# Side-chain edits to a nanobody against RidA

The site studied on the enamine deaminase RidA from Alphaproteobacteria poses a mixed chemical problem. Its helices and adjoining loops place hydrophobic side chains beside charged and amide groups, so a binder must cover nonpolar surface while accommodating polar neighbours. All structures and binding changes here were computed by a model assessing predicted interfaces, and none was measured.

Target sequence: MPLSRGVAAGGFIFVSGQLGFGPDGELVEGGVSVQTQKTLLNIEAILQQAGATLDDVVKVTGWLASETDFPLFNEVYGAFFKFSPPARSMVVSKLLIPGALVELEAVAVCKT

Starting nanobody: EVQLVESGGGLVQAGGSLRLSCVASGITISTRFLAWYRQPPGNERDWVATIYRDIEFYADSVKGRFTVSRDNAKNTLYLQMNSLEPEDTATYYCWDLTDDIWGQGTLVTVSS

Co-folded model of the target and the binder:
Amino acid sequence: MPLSRGVAAGGFIFVSGQLGFGPDGELVEGGVSVQTQKTLLNIEAILQQAGATLDDVVKVTGWLASETDFPLFNEVYGAFFKFSPPARSMVVSKLLIPGALVELEAVAVCKT
Amino acid sequence: EVQLVESGGGLVQAGGSLRLSCVASGITISTRFLAWYRQPPGNERDWVATIYRDIEFYADSVKGRFTVSRDNAKNTLYLQMNSLEPEDTATYYCWDLTDDIWGQGTLVTVSS
């Protein structure tokens, strides 16, 4: 695919949209709850390569396959962003990967 | 060598309790995204619970009855199962969702 997982520019790290892919390359089982958890941890893994963590995230944009998943998505999301939640946009959209329930992209600040 | 070894399964009457253990070697569980999954006889694998640092989530079917925990000194993941029901009958697996490491499973049979 013609994309980078993360790009550092202008004091920020831009993380490509992540899905709930497990280490076996398949979407994790457990519905939107487990997919959201793994998606956020996939974002954190990319940030860690640049010395950052989810605590450095300032903006999240997300896509849900179904509006009915929003309450459970939001419960999980909130557990990972308790203290200073980033700015957030969320919409419902058809996702490109069959079975994907959530996709998130993130912008974090670089640590010097 | 990396291994996850489950134990503590067995036959139990409905309403009873059981504690499963998953002993890890070759990895340090304190930093891992860990899960319990179960496979009922003749059915697909179901998610039971996840734990990452101090964040725990549970499938609706077990919420309030099951508790996931870990003992970092013993490098062991636990699943405390209370108020067991016949539909909890399954082979239970621990899984390291960070690196796709599965245990061999431990069978739990709940009789009425």

Numbering is sequential along each chain and follows no antibody scheme. Every edit was made in the binder, and each variant was built on and compared with the incumbent, the best design up to that point.

## Phenylalanine 33 to glutamine, tyrosine 52 to valine, leucine 97 to threonine

Phe33 in CDR1 lay against target Gln37, Lys38 and Leu41. Tyr52 in CDR2 covered target Leu41 and Phe80 and hydrogen-bonded to Glu44, while Leu97 in CDR3 made a backbone hydrogen bond to target Lys38. Predicted affinity after these edits fell sharply. Gln33 gained a hydrogen bond to target Gln37, but Val52 reached only Leu41 and Thr97 lost the backbone bond. Either loss may have mattered.

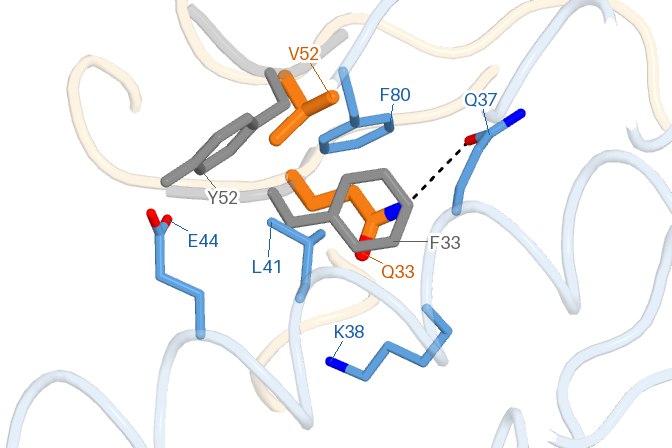
Phenylalanine 33 to glutamine and tyrosine 52 to valine near target Gln37, Leu41, Glu44 and Phe80, with old side chains gray, new ones orange and target residues blue. Each close-up shows one of several predicted models, with close polar atoms joined by dashes; the discussion ignores those that don't recur across predictions.

## Leucine 97 to valine

Valine replaced Leu97, whose backbone bonded to target Lys38. The edit left a much weaker predicted binder. Val97 touched Lys38 without the hydrogen bond. Valine, like threonine, branches at the beta carbon, which may have hindered the backbone geometry that the bond required.

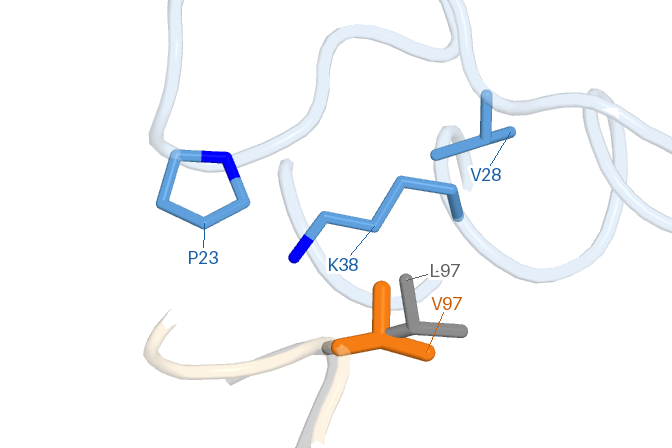
Leucine 97 to valine beside target Pro23, Val28 and Lys38.

## Phenylalanine 57 to leucine, threonine 98 to phenylalanine

Phe57 in CDR2 rested on target Gln37, Glu75, Val76 and Ala79, and Thr98 in CDR3 grazed Pro23 and Lys38. The main finding was a greatly weakened predicted interaction. Leu57 kept all those partners except Glu75, and Phe98 made little contact. Neighbouring Leu97 lost its backbone bond, suggesting a disturbed CDR3, although neither edit was isolated here.

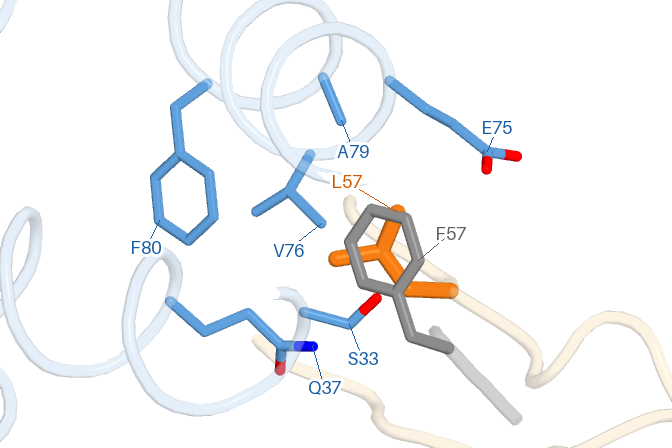
Phenylalanine 57 to leucine among target Gln37, Glu75, Val76 and Ala79.

## Phenylalanine 33 to alanine, leucine 97 to methionine

Phe33 spanned target Gln37, Lys38 and Leu41, and Leu97 bonded to Lys38 through its backbone. Modelled affinity after the pair of edits improved, and this variant became the incumbent. Ala33 touched only Leu41, while Met97 kept the bond and lay along both Lys38 and Leu41. The flexible methionine plausibly used space vacated by the ring, but the two contributions could not be separated.

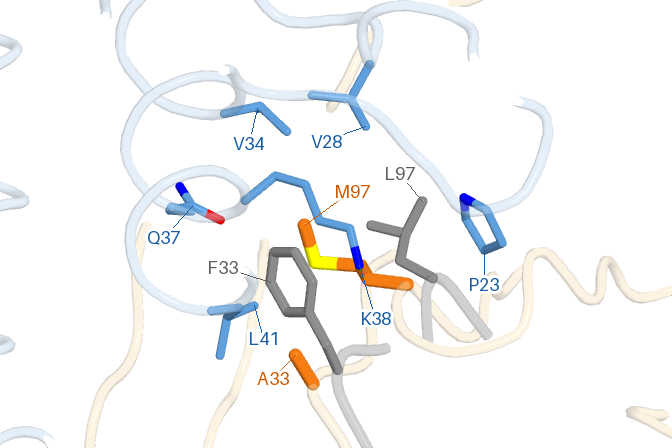
Leucine 97 to methionine and phenylalanine 33 to alanine near target Gln37, Lys38 and Leu41.

## Methionine 97 to isoleucine

Isoleucine replaced Met97, which bonded to target Lys38 and contacted Leu41. The result was a far weaker binder in the model. Ile97 touched Lys38 but lost both the bond and Leu41. Threonine, valine and isoleucine had now all lost that bond, pointing to beta branching as the likely cause.

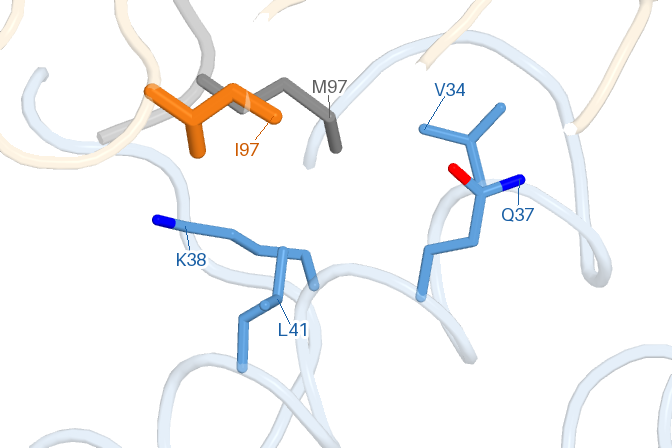
Methionine 97 to isoleucine beside target Lys38 and Leu41.

## Aspartate 100 to tyrosine

Asp100 in CDR3 touched target Pro23 and sat near the like charge of Asp24. Notably, tyrosine left the predicted interaction about the same, and it was not retained. Tyr100 spread over this target loop and hydrogen-bonded to the backbone of Gly22, Glu26 and Val28. The contacts did not explain the absence of a gain.

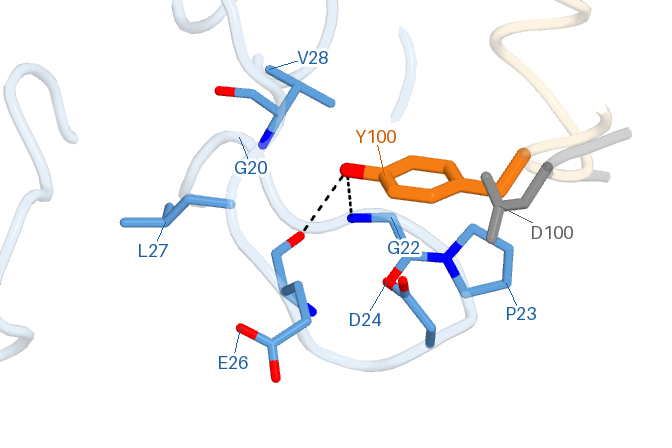
Aspartate 100 to tyrosine at the target loop from Gly22 to Val28.

## Tyrosine 52 to phenylalanine, phenylalanine 57 to tyrosine

Tyr52 engaged target Leu41, Glu44 and Phe80, while Phe57 now touched Gln37, Val76, Ala79 and Phe80. Computed affinity after moving the hydroxyl between them dropped steeply. Phe52 kept only Phe80, and Tyr57 lost Ala79 and Phe80. The salt bridge from binder Arg45 to target Glu29 also disappeared. The hydroxyl was probably more useful beside a carboxylate than on a largely nonpolar patch.

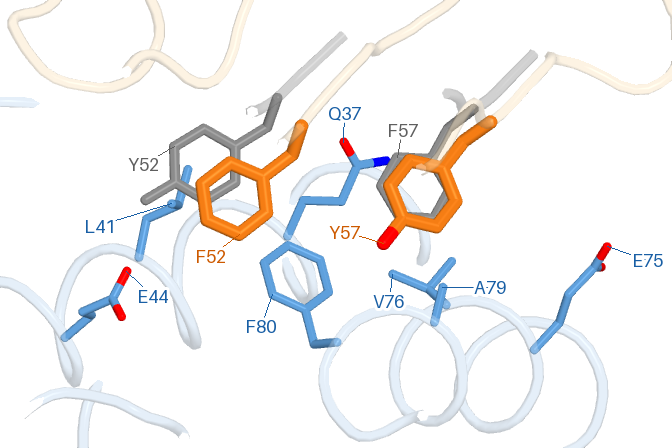
Phenylalanine 57 to tyrosine and tyrosine 52 to phenylalanine near target Glu44, Val76, Ala79 and Phe80.

## Tyrosine 52 to arginine, tryptophan 95 to aspartate, methionine 97 to phenylalanine

Tyr52 contacted target Leu41, Glu44 and Phe80, Trp95 in CDR3 covered Val28, and Met97 engaged Lys38 and Leu41. These edits left the binder much weaker by prediction. Arg52 formed a salt bridge with Glu44 but lost Leu41, and Asp95 had no stable contact. Phe97 kept the backbone bond, so lost hydrophobic cover at binder positions 52 and 95 was a plausible cause.

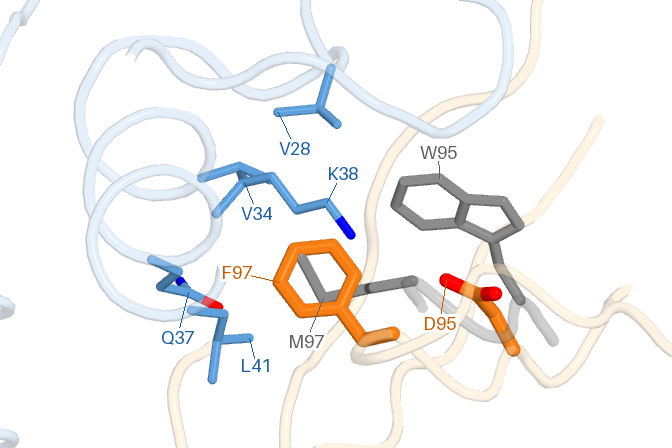
Methionine 97 to phenylalanine and tryptophan 95 to aspartate near target Val28, Val34, Lys38 and Leu41.

## Tyrosine 52 to arginine, phenylalanine 57 to asparagine, threonine 98 to proline

Tyr52 met target Leu41, Glu44 and Phe80, Phe57 covered the patch around Val76, and Thr98 skimmed Pro23 and Lys38. The net effect was a weaker modelled interaction. Arg52 again paired with Glu44, Asn57 touched only Ala79, and Pro98 made a backbone bond to Lys38. The pose shifted and binder Tyr37 and Arg45 released target Glu29, which obscured the role of any one edit.

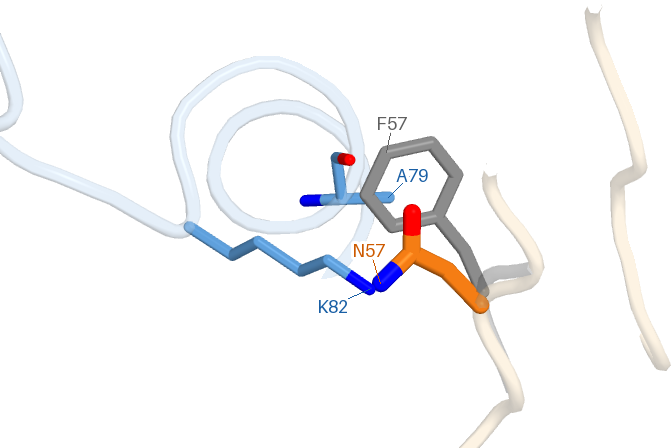
Phenylalanine 57 to asparagine near target Ala79 and Lys82, with the old binder overlaid on the new pose.

## Arginine 53 to serine

Arg53 in CDR2 formed a salt bridge with target Glu44. Predicted affinity with serine in its place was essentially unchanged, and the incumbent stood. Ser53 made no lasting contact. The bridge apparently added little, as is common when both charges can be solvated by water instead.

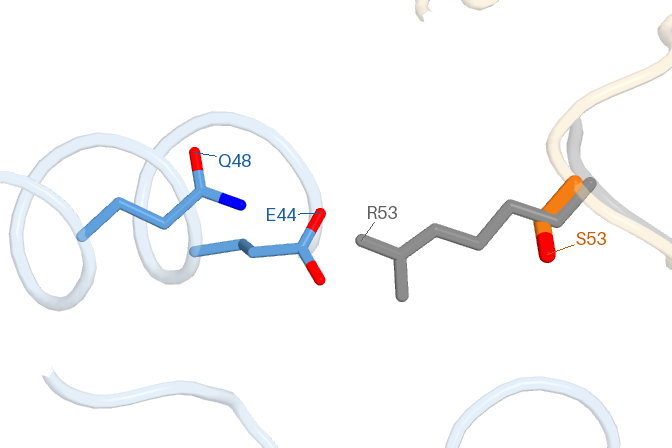
Arginine 53 to serine near target Glu44 and Gln48.

## Aspartate 54 to glutamine, aspartate 99 to alanine

Asp54 in CDR2 brushed target Lys82, and Asp99 in CDR3 brushed Pro23. The edits left an about equally good predicted binder and were not kept. Gln54 had no persistent contact and Ala99 remained marginal, suggesting that neither aspartate had contributed much.

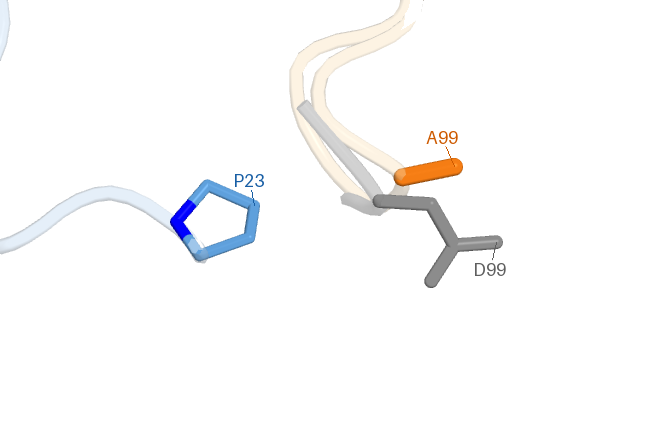
Aspartate 99 to alanine near target Pro23.

## Tyrosine 52 to glycine, phenylalanine 57 to leucine

Tyr52 linked target Leu41, Glu44 and Phe80, and Phe57 lay on Gln37, Val76, Ala79 and Phe80. The key result was a large loss in the computed interaction. Gly52 made no stable contact, and Leu57 reached only Gln37 and Val76. Shrinking both side chains probably left the target helices poorly covered.

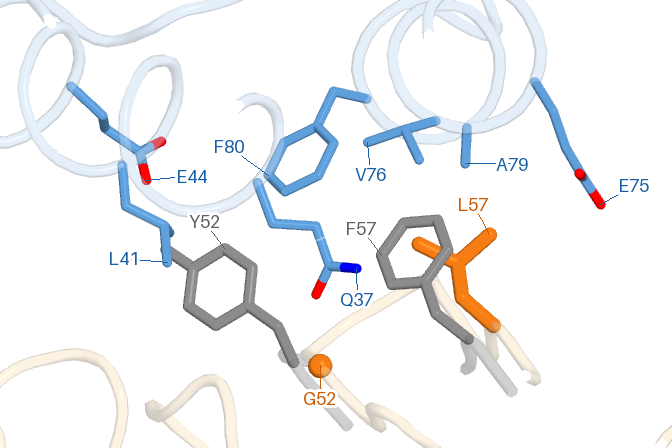
Phenylalanine 57 to leucine and tyrosine 52 to glycine near target Leu41, Glu44, Val76 and Phe80.

## Phenylalanine 57 to leucine

Leucine alone replaced Phe57, which touched target Gln37, Val76, Ala79 and Phe80. Predicted affinity rose, and the variant became the incumbent. Leu57 kept all but Phe80, and binder Asp54 gained a backbone bond to target Lys82. The smaller side chain may have let CDR2 settle differently. This result implicated Gly52 in the preceding loss and, less directly, Phe98 in the earlier one.

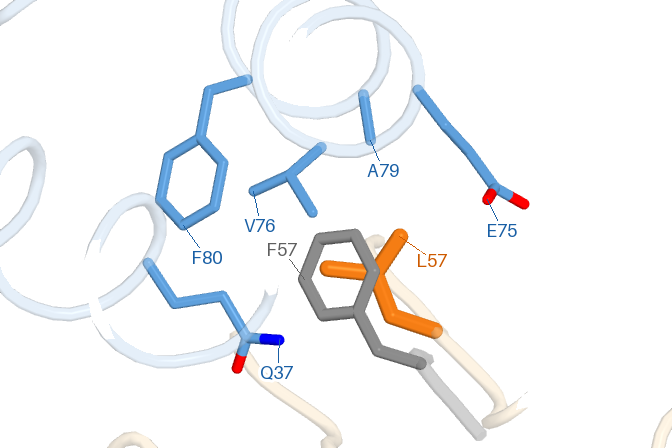
Phenylalanine 57 to leucine among target Gln37, Val76, Ala79 and Phe80.

## Isoleucine 29 to valine, aspartate 99 to threonine, aspartate 100 to glycine

Ile29 in CDR1 had no stable target contact, Asp99 grazed target Pro23, and Asp100 touched Pro23 near Asp24. The edits produced a stronger predicted binder, the new incumbent. Val29 stayed clear of the target, Thr99 and Gly100 only skimmed Pro23, and Met97 added contact with target Lys38. Reduced charge repulsion may have helped, but removing either aspartate had earlier brought no gain, so the cause remained uncertain.

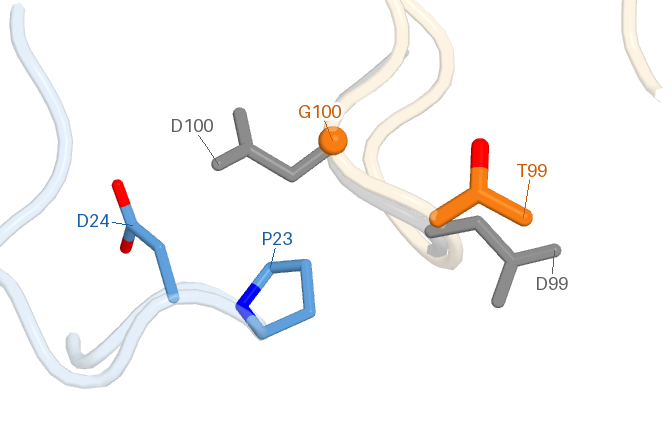
Aspartate 100 to glycine and aspartate 99 to threonine near target Pro23 and Asp24.

## Threonine 98 to isoleucine

Thr98 made glancing contact with target Pro23 and Lys38. Isoleucine had essentially no effect on the modelled interaction and was not adopted. Ile98 was equally peripheral, although binder Met97 lost its packing against Lys38. The added hydrophobic bulk apparently found little to cover.

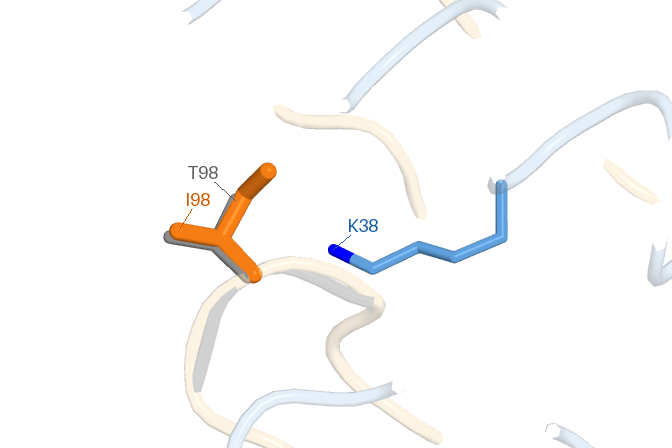
Threonine 98 to isoleucine near target Lys38.

## Tyrosine 52 to lysine, aspartate 54 to glutamate, isoleucine 55 to alanine

In CDR2, Tyr52 engaged target Leu41, Glu44 and Phe80, Asp54 now formed a backbone bond and salt bridge with Lys82, and Ile55 covered Ala79 and Phe80. Predicted affinity after these edits was far lower. The model could not place the binder reliably, so no new contacts could be assigned. Removing both side chains that covered Phe80 was one possible cause.

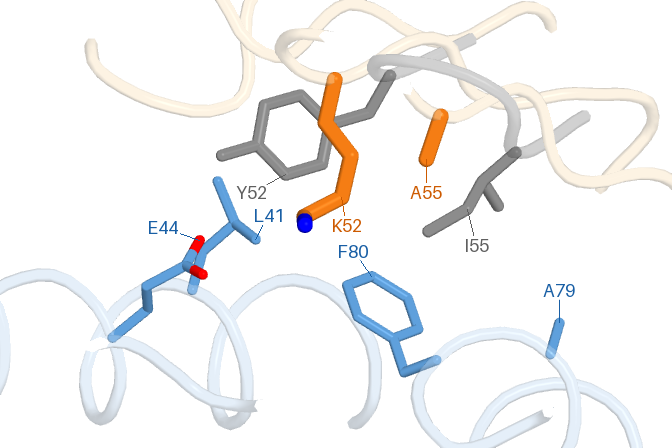
Tyrosine 52 to lysine and isoleucine 55 to alanine near target Leu41, Glu44, Ala79 and Phe80.

## Isoleucine 55 to alanine, glycine 100 to leucine

Ile55 rested on target Ala79 and Phe80, while Gly100 scarcely reached Pro23. The pair left a weaker predicted binder. Ala55 lost Phe80, the salt bridge from binder Asp54 to target Lys82 disappeared, and Leu100 contacted Gly22, Pro23 and Asp24. Since bulky tyrosine had been tolerated at position 100, the truncation at 55 was the likelier, though unproven, cause.

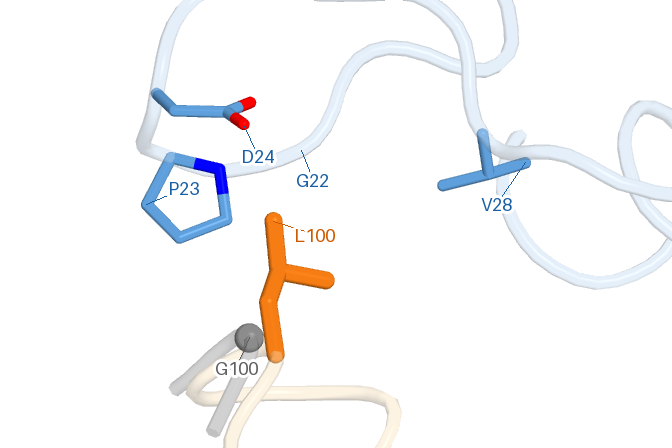
Glycine 100 to leucine beside target Gly22, Pro23 and Asp24.

## The resulting design and the target's preferences

The best design carried Val29, Ala33, Leu57, Met97, Thr99 and Gly100. It was predicted to bind far better than the starting nanobody, through a confidently modelled interface.

Final sequence: EVQLVESGGGLVQAGGSLRLSCVASGITVSTRALAWYRQPPGNERDWVATIYRDIELYADSVKGRFTVSRDNAKNTLYLQMNSLEPEDTATYYCWDMTTGIWGQGTLVTVSS

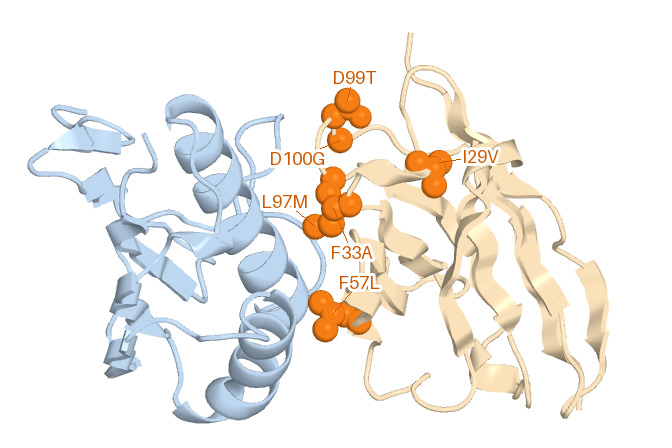
The final complex, with the target pale blue, the binder pale orange and side chains that differ from the start as orange spheres.

The predictions favored a binder residue at 97 that preserved the backbone bond to target Lys38 and reached Leu41, best met by methionine paired with alanine at 33. In CDR2, they favored tyrosine at 52, offering a ring to target Leu41 and Phe80 and a hydroxyl to Glu44. Every variant that replaced it fared worse, though each carried other edits. Leucine at 57 suited target Val76 and Ala79, and isoleucine at 55 appeared useful against Phe80.

Binder Trp95 covered target Val28, while framework Tyr37 and Arg45 held Glu29, Trp47 lay on Ser33 and Val34, and CDR2 Thr50 bonded to Gln37. None of these was tested alone. The predictions argued against beta branching at binder position 97 and, less firmly, against polar residues at 57 and 95 or phenylalanine at 98. Neither the Arg53 salt bridge nor extra contacts with the target's Pro23 loop offered a clear predicted benefit.